# Reading a nanobody interface on LSm3

The target is U6 snRNA-associated Sm-like protein LSm3, from the fungal group Dikarya. The site consists mainly of strands, where hydrophobic side chains lie among charged ones.

Target sequence: MADAVEDAGSVSEPMDLVRLLLDEVVCVKLRGDRELKGRLHAYDSHCNLVLGEVEETIYVVDDEDTEEDDLKTISRKSEMLFVRGDSVVLISPFTRS

Starting nanobody: EVQLVESGGGLVQPGGSLRLSCAASGFTFSDYWMSWVRQAPGKGLEWVATINQDGSGKYYVDSVKGRFTISRDNAKKSLYLQMNSLRAEDTAVYYCARTDFSSEVETLIEQLKHRGQGTLVTVSS

The two are predicted to dock like this:
């Protein structure tokens, strides 16, 4: 049962937790409300990340109608993304059902 | 100015081995992660491997795991790729790239902004 790092902008204690997430699928929240799902291949002490098999789901805002089943989404897939550590707000295990 | 020069490509038979080298200059080599990226004829770019600053973290695309080994020598400012058990699908131009975390998020194409001219590996009988 992995803990999520809250919106603190620091990963010093979470760096120990990030090591436990290596090679696991993670959700990474970035500044500007971007969220990425991918396999954590690497990290460093600055929280730079390398993610593999990455998927970003982008919700399209409907001026009149935003519904769960009818939400318009754009899925962005990348084989590999290189994420700058100062943009990382939260790293957590992916537990979606 | 960042300079990366790849070498060691050539023609080899399936099952053979090659060792690629990349000489780096114009930056503090030991401060950066490094990557190998390849492009097969008429195809898009494919990430092959990445190594962190001191070589303690090495990562590979699944298709090359167990056959390729990335390594670095920070004293010589050099990056290497040992390729064993080569297959026809490994035929590509191989690029050495400095892995950069200067943008919030970078794709593989954006990582090639600092790369060499490439070295051609041809695996054919």
């Amino acid at each position: 049962m992995a803990d999520a790092v809250e919106d603190a902008g620091s990963v010093s204690e979470p760096m120990d937790l990030v090591r436990l997430l290596l090679d696991e699928v993670v959700c990474v929240k970035l500044r500007g409300d971007r969220e990425l799902k991918g396999r954590l291949h690497a990290y460093d002490s600055h929280c730079n990340l390398v993610l593999g098999e990455v998927e970003e789901t982008i919700y399209v805002v409907d001026d009149e109608d935003t519904e769960e089943d009818d939400l318009k989404t754009i899925s962005r897939k990348s084989e590999m993304l290189f994420v700058r550590g100062d943009s990382v707000v939260l790293i957590s295990p992916f537990t979606r059902s | 100015e960042v300079q990366l020069v790849e070498s060691g490509g050539g023609l080899v038979q399936p099952g053979g081995s090659l060792r690629l080298s990349c000489a780096a200059s114009g930056f503090t080599f030991s401060d950066y992660w490094m990557s190998w990226v390849r492009q097969a004829p008429g195809k898009g770019l494919e990430w092959v491997a990445t190594i962190n600053q001191d070589g303690s973290g090495k990562y590979y695309v699944d298709s090359v795991k167990g056959r390729f080994t990335i390594s670095r020598d920070n004293a010589k400012k050099s990056l290497y790729l040992q390729m064993n058990s080569l297959r026809a699908e490994d035929t590509a131009v191989y690029y050495c790239a400095r892995t950069d975390f200067s943008s919030e998020v970078e794709t593989l194409i954006e990582q090639l902004k600092h790369r060499g001219q490439g070295t051609l590996v041809t695996v054919s009988s």

All structures and outcomes here come from computer modelling, and none has been checked by experiment. Numbering runs sequentially along each chain, without an antibody scheme. Substitutions are always in the binder, and each round is compared with the working design, the best so far.

## CDR3 along the target strand

Do tyrosine in place of Phe101, arginine in place of Glu104 and isoleucine in place of Leu108 disrupt association? Yes, severely, the model predicts. Phe101 lay against target Asn48 and Phe82 through Arg84, Glu104 paired backbones with Arg84, and Leu108 grazed Met80 and Phe82. The variant cannot be placed reliably, and no single substitution can be blamed.

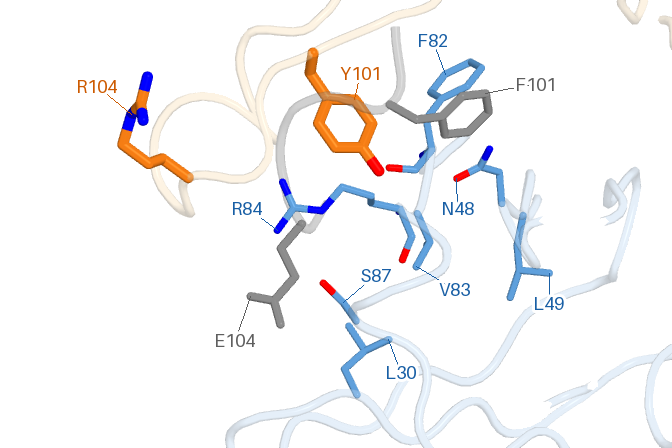
Tyr101 and Arg104 are overlaid on the earlier pose near target Phe82 and Arg84, with old side chains gray, new ones orange and target residues blue. Each close-up shows one of several predicted models, with close polar atoms joined by dashes; the text goes by what most predictions agree on, which may be fewer bonds.

Up, down or flat: where does leucine in place of Glu106 send binding? Up, by prediction, and Leu106 is carried forward. Its backbone hydrogen bond with target Phe82 persists, while binder Tyr59 gains a hydrogen bond to target Tyr43 and binder Lys65 a salt bridge to target Asp23. Shedding a charge beside a hydrophobic strand may help.

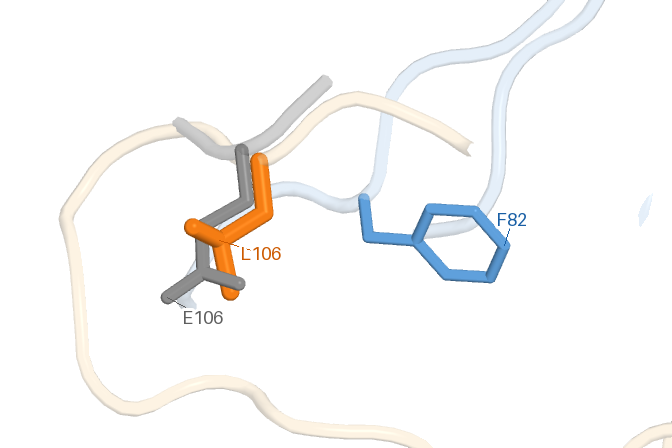
Leucine replaces Glu106 beside target Phe82.

How do prolines in place of Ser103 and Glu104, with phenylalanine in place of Val105, alter the interaction? The predicted interaction is greatly diminished, with no dependable pose. Glu104 had a salt bridge to target Arg34 and a backbone bond to Arg84, while Val105 touched target Leu81. Proline lacks both charge and an amide hydrogen, which may contribute.

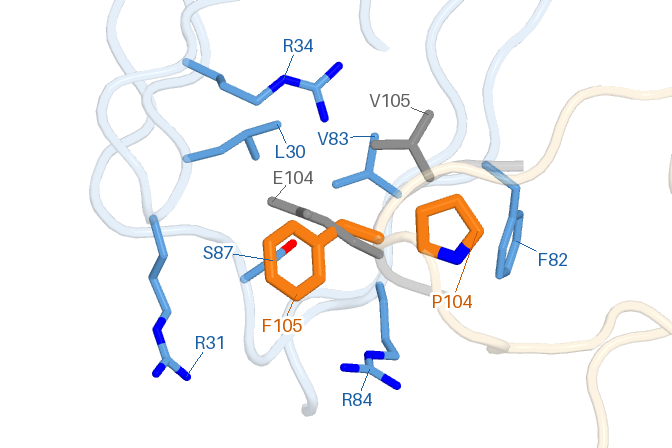
Phe105 and Pro104 appear near target Arg34 and Arg84.

## CDR2 and the flanks of CDR3

Do valine in place of Tyr59, asparagine in place of Leu106 and isoleucine in place of Gln111 disrupt association? Yes, modelled association weakens. In CDR2, Tyr59 reached target Leu22, His41, Ala42 and the Tyr43 backbone, whereas valine reaches only His41. That loss may outweigh the extra hydrogen bond from Asn106 to target Phe82, which position 111 still touches.

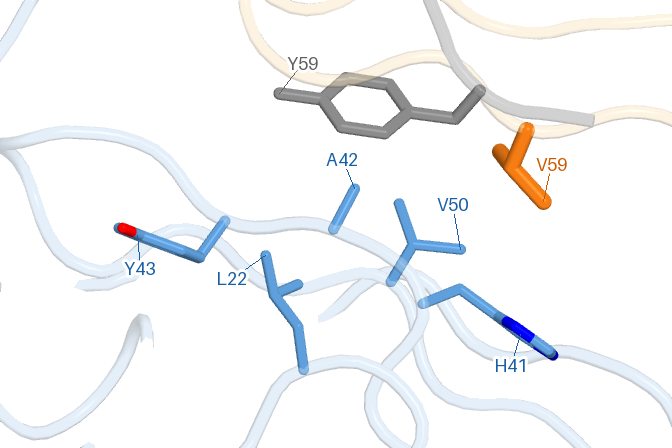
Valine replaces Tyr59 near target His41 and Tyr43.

Is binding up, down or flat with tyrosine in place of Asp100 and tryptophans in place of Phe101 and Gln111? Far down, the model suggests, and no reliable pose emerges. All three original residues met target Phe82, Asp100 only faintly, so larger rings may crowd it.

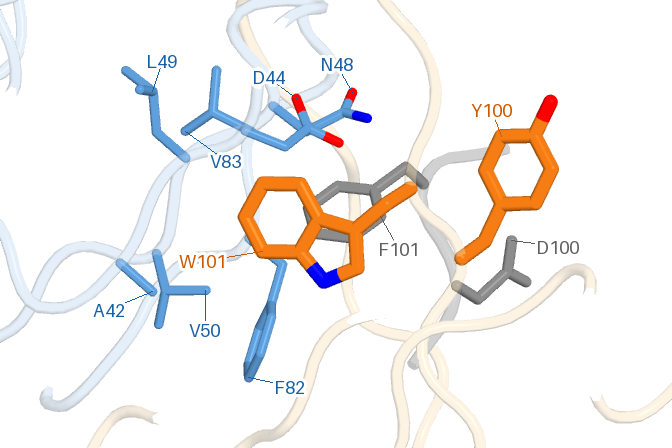
Trp101 and Tyr100 are overlaid on the earlier pose near target Asn48 and Phe82.

What do alanine in place of Ser102, aspartate in place of Ser103 and asparagine in place of Thr107 do to the interaction? It is predicted to diminish sharply. Position 102 loses its backbone hydrogen bond to target Arg84, and binder Asp62 its salt bridge to target Arg39. Binder Tyr59 also loses packing, suggesting that the disturbance spreads beyond CDR3.

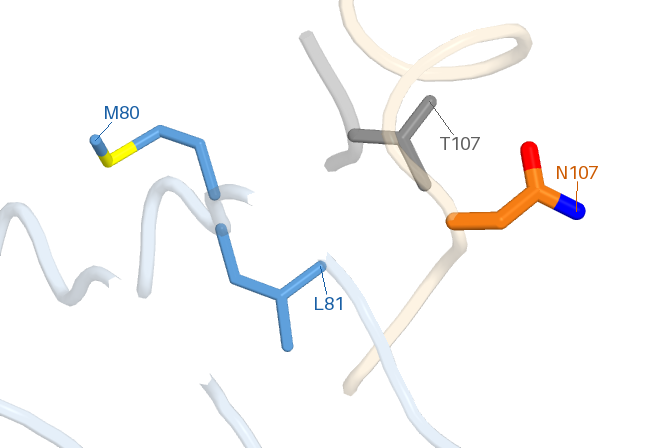
Asparagine replaces Thr107 near target Met80 and Leu81.

## Around target Asp44 and Phe82

Do methionine in place of Trp33, isoleucine in place of Thr99 and aspartate in place of Ser103 disrupt association? No, predicted association is promoted, and all three are kept. In CDR1, Trp33 covered target Ala42 through Asp44. Methionine touches only Asp44, but binder Thr50 now meets Ala42 and binder Gln53 hydrogen-bonds to Asp44. Ile99 offers target Phe82 a more hydrophobic neighbour, while position 103 remains peripheral.

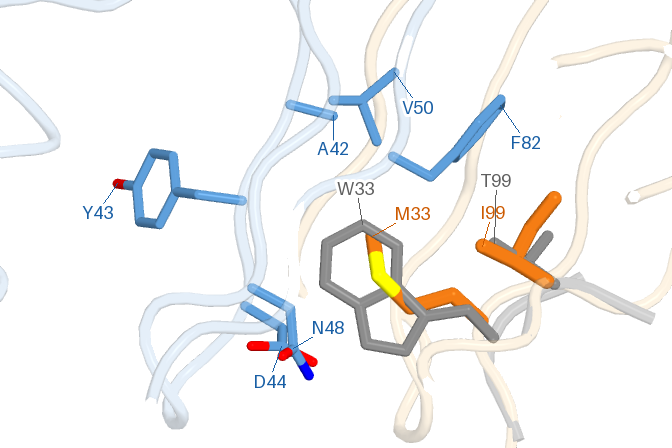
Met33 and Ile99 appear with target Asp44 and Phe82.

Does binding go up, down or stay flat with proline in place of Val105, alanine in place of Gln111 and methionine in place of Leu112? Up in the model, so all three join the working design. Valine touched only target Leu81, and proline adds Leu30, Arg34 and Val83. Met112 joins Ala111 against target Phe82. Binder Asp103 gains a salt bridge to target Arg84 and a backbone bond to Ser87, as binder Ser102 and Glu104 release their bonds to Arg84. Broader hydrophobic packing plausibly contributes.

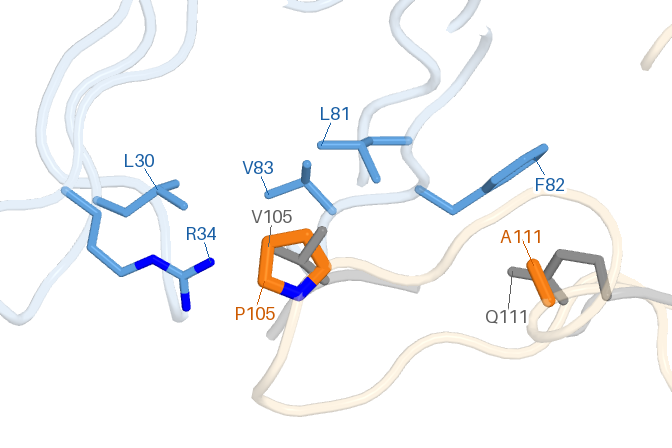
Pro105 and Ala111 appear with target Leu30, Leu81 and Phe82.

How does tryptophan in place of Met33 alter the interaction? The computed interaction is diminished. Tryptophan touches more of the target and hydrogen-bonds to its Asp44, yet binder Thr50, Gln53 and Met112 lose contacts. This lone reversal favors methionine, perhaps because its flexible chain leaves room for neighbours.

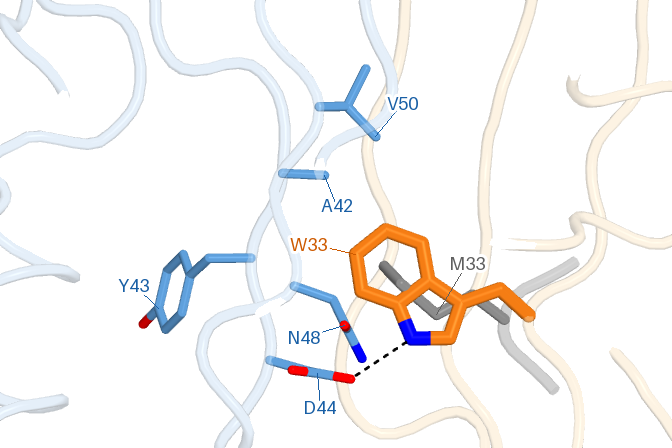
Tryptophan replaces Met33 near target Ala42, Tyr43 and Asp44.

## CDR2 and the middle of CDR3

Do serine in place of Asn52, tyrosine in place of Leu106 and phenylalanine in place of Leu108 disrupt association? Yes, predicted association falls steeply, and the binder shifts. Tyr106 meets target Arg34 instead of pairing with the Phe82 backbone, Phe108 leaves that residue too, and Ser52 has no lasting partner. The rings may fit poorly along the strand.

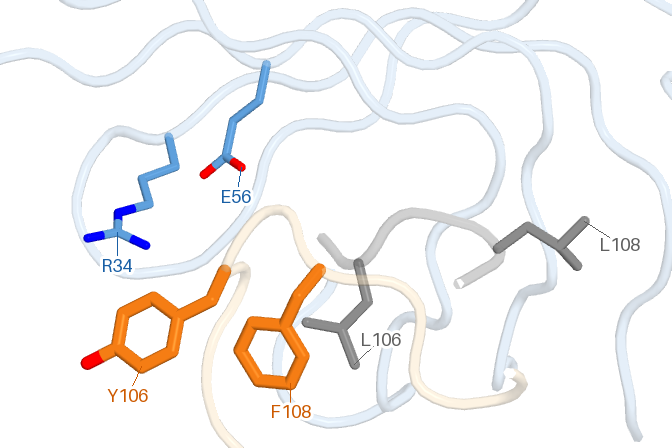
Tyr106 and Phe108 appear with target Arg34 and Glu56, with the old binder overlaid on the new pose.

Up, down or flat: how does valine in place of Thr50 affect binding? About flat, by prediction, so threonine stays. Both similarly shaped residues rest on target Ala42, suggesting that the hydroxyl matters little.

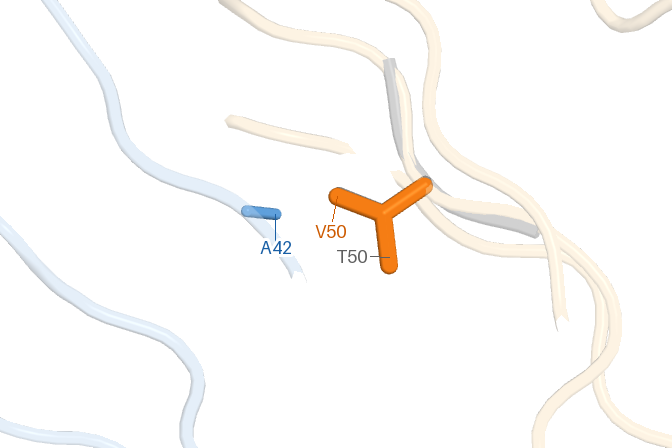
Valine replaces Thr50 beside target Ala42.

How do phenylalanine in place of Tyr59, valine in place of Thr107 and isoleucine in place of Leu108 alter the interaction? It is expected to be much weaker, with no trustworthy pose. Phenylalanine lacks the hydroxyl that presumably bonded to target Tyr43, and isoleucine's branching may fit target Phe82 less well than leucine's. Thr107 made only glancing contacts.

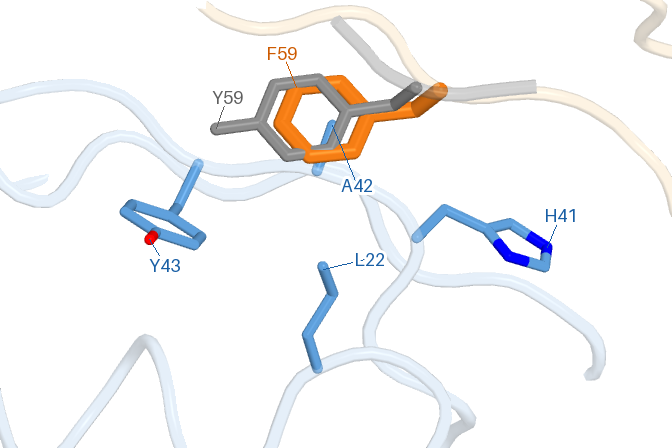
Phenylalanine replaces Tyr59 near target His41 and Tyr43.

Do leucine in place of Tyr59, glycine in place of Ser102 and isoleucine in place of Leu108 disrupt association? Yes, heavily in the model, which cannot settle on a placement. Leucine cannot reproduce tyrosine's bond to target Tyr43, and glycine may loosen the loop near target Arg84. Packing on target Phe82 could also suffer.

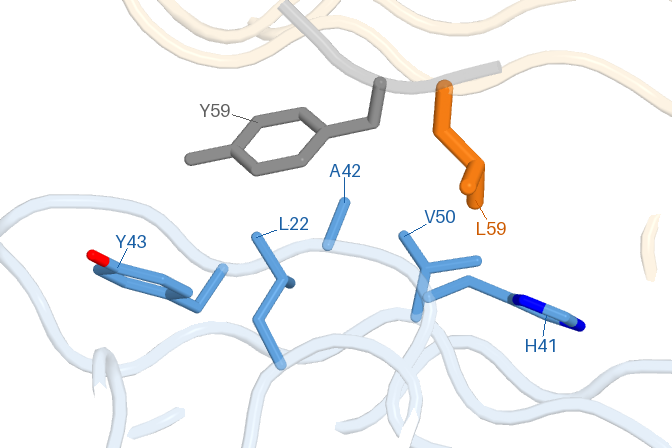
Leucine replaces Tyr59 near target Leu22 and Tyr43.

## Around target Leu30 and Tyr43

Is binding up, down or flat with leucine in place of Met33, lysine in place of Asn52 and tyrosine in place of Pro105? Far down, as computed. Leu33 keeps contact with target Asp44, Lys52 leans on Tyr43 and Asp44, and Tyr105 adds hydrogen bonds to target Arg34 and Glu56. However, binder Asp103 loses its links to target Arg84 and Ser87, which may matter more.

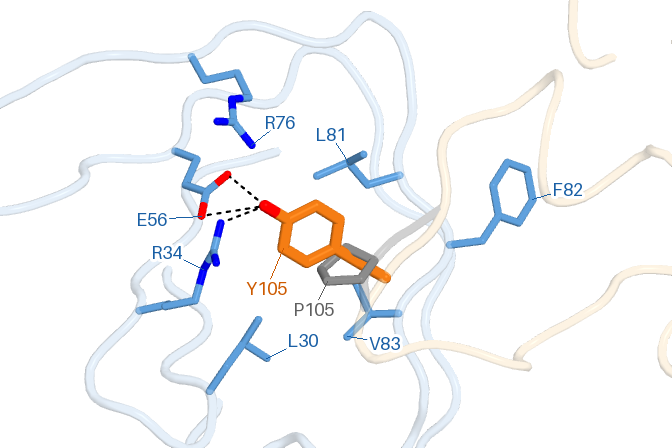
Tyrosine replaces Pro105 near target Arg34 and Glu56.

How does phenylalanine in place of Pro105 alter the interaction? The modelled interaction is diminished. The ring touches the same target residues as proline, but binder Asp103 and Met112 lose contacts as the older backbone bonds to target Arg84 return. Proline's value may therefore lie in shaping the loop.

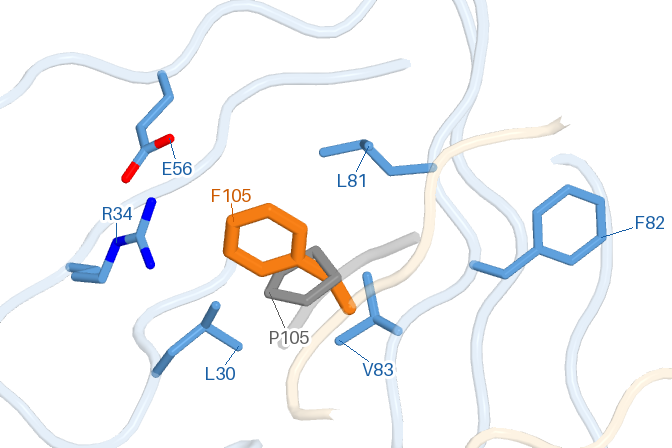
Phenylalanine replaces Pro105 near target Leu30, Leu81 and Val83.

Do arginine in place of Tyr59, threonine in place of Ser102 and aspartate in place of Leu108 disrupt association? Yes, a large loss is predicted, without a credible pose. Ser102 only brushed the target, but Tyr59 lay on its Leu22 and Ala42, and Leu108 on its Phe82. Charges probably suit those nonpolar surfaces poorly.

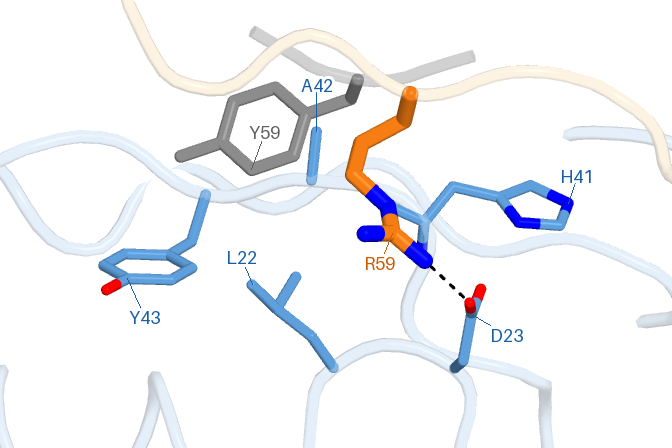
Arginine replaces Tyr59 near target Leu22, Asp23 and His41.

Up, down or flat: where do valine in place of Asn52, threonine in place of Tyr59 and leucine in place of Pro105 take binding? Down, the model predicts. Position 52 remains marginal, Thr59 retains only target His41, and Leu105 misses target Arg34. Binder Asp103 again loses its bonds, consistent with proline setting the loop's shape.

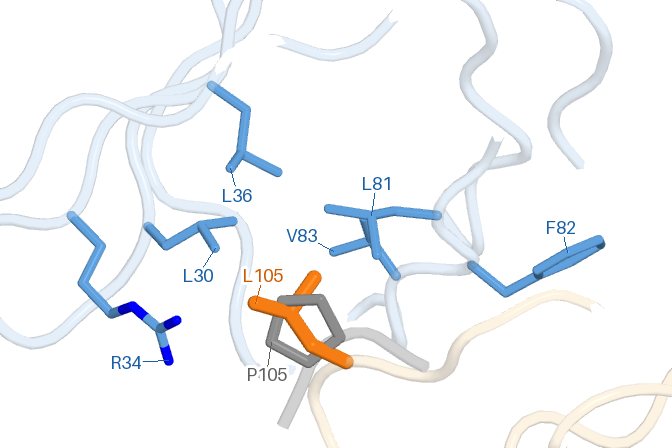
Leucine replaces Pro105 near target Leu30 and Arg34.

## The neighbours of target Phe82

What do phenylalanine in place of Tyr59, isoleucine in place of Phe101 and asparagine in place of Thr107 do to the interaction? It is greatly diminished in the prediction. Ile101 loses the ring's contacts around target Asn48 and Phe82, and Phe59 makes no hydrogen bond to target Tyr43. Either loss could matter, while position 107 stays at the margin.

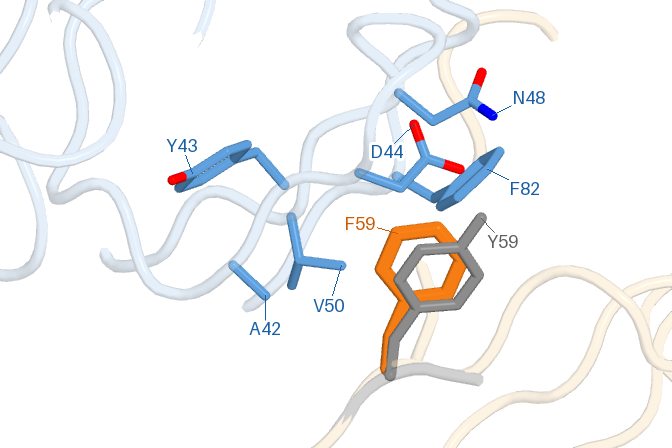
Phenylalanine replaces Tyr59 near target Ala42 and Tyr43, with the old binder overlaid on the new pose.

Does tyrosine in place of Ala111 disrupt association? Yes, predicted association is strongly disrupted. Both residues touch target Phe82, but binder Asp62 loses its salt bridge to target Arg39 and Pro105 parts from target Arg34. The bulky ring may push the binder out of position, despite a new bridge from its Asp103 to target Arg31.

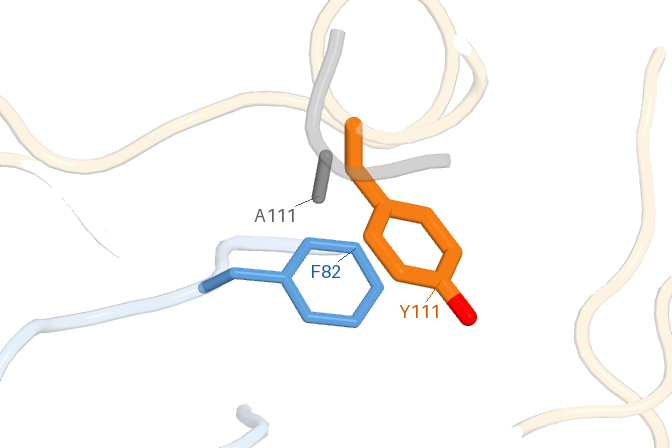
Tyrosine replaces Ala111 beside target Phe82.

## The whole interface

The best design carries Met33, Ile99, Asp103, Pro105, Leu106, Ala111 and Met112. It is predicted to bind far better than the starting nanobody, with a confidently modelled interface.

Final sequence: EVQLVESGGGLVQPGGSLRLSCAASGFTFSDYMMSWVRQAPGKGLEWVATINQDGSGKYYVDSVKGRFTISRDNAKKSLYLQMNSLRAEDTAVYYCARIDFSDEPLTLIEAMKHRGQGTLVTVSS

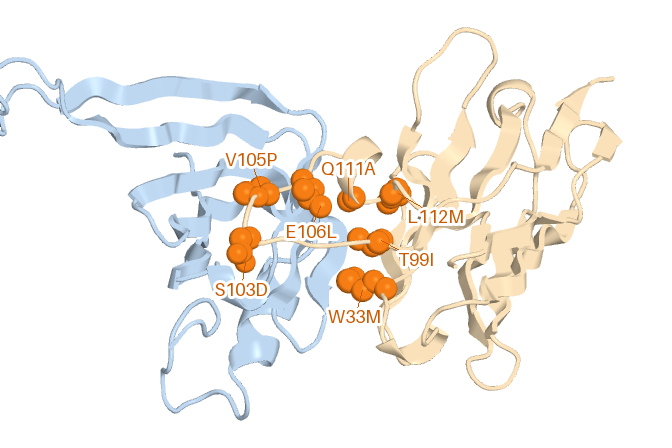
The final complex has the target in pale blue and the binder in pale orange, with changed side chains as orange spheres.

The predictions favor a binder that surrounds target Phe82 with nonpolar side chains: Ile99, Phe101, Leu108, a small Ala111 and Met112. Leucine is preferred to glutamate at 106, where the backbones pair. Pro105 covers target Leu30, Leu81 and Val83, and appears to position binder Asp103 against target Arg84.

Along target His41 through Asp44, they favor flexible methionine at 33, threonine or valine at 50, a hydrogen-bonding Gln53, and the ring and hydroxyl of Tyr59, although that tyrosine is never changed alone. Binder Asp62, Lys65 and Glu104 supply opposite charges for target Arg39, Asp23 and Arg34.

The clearest things to avoid are large aromatic residues at 33, 105 and 111. Combinations that replace Tyr59, Phe101 or Leu108 also fare poorly in the model, and extra contacts at one position can come at the expense of its neighbours.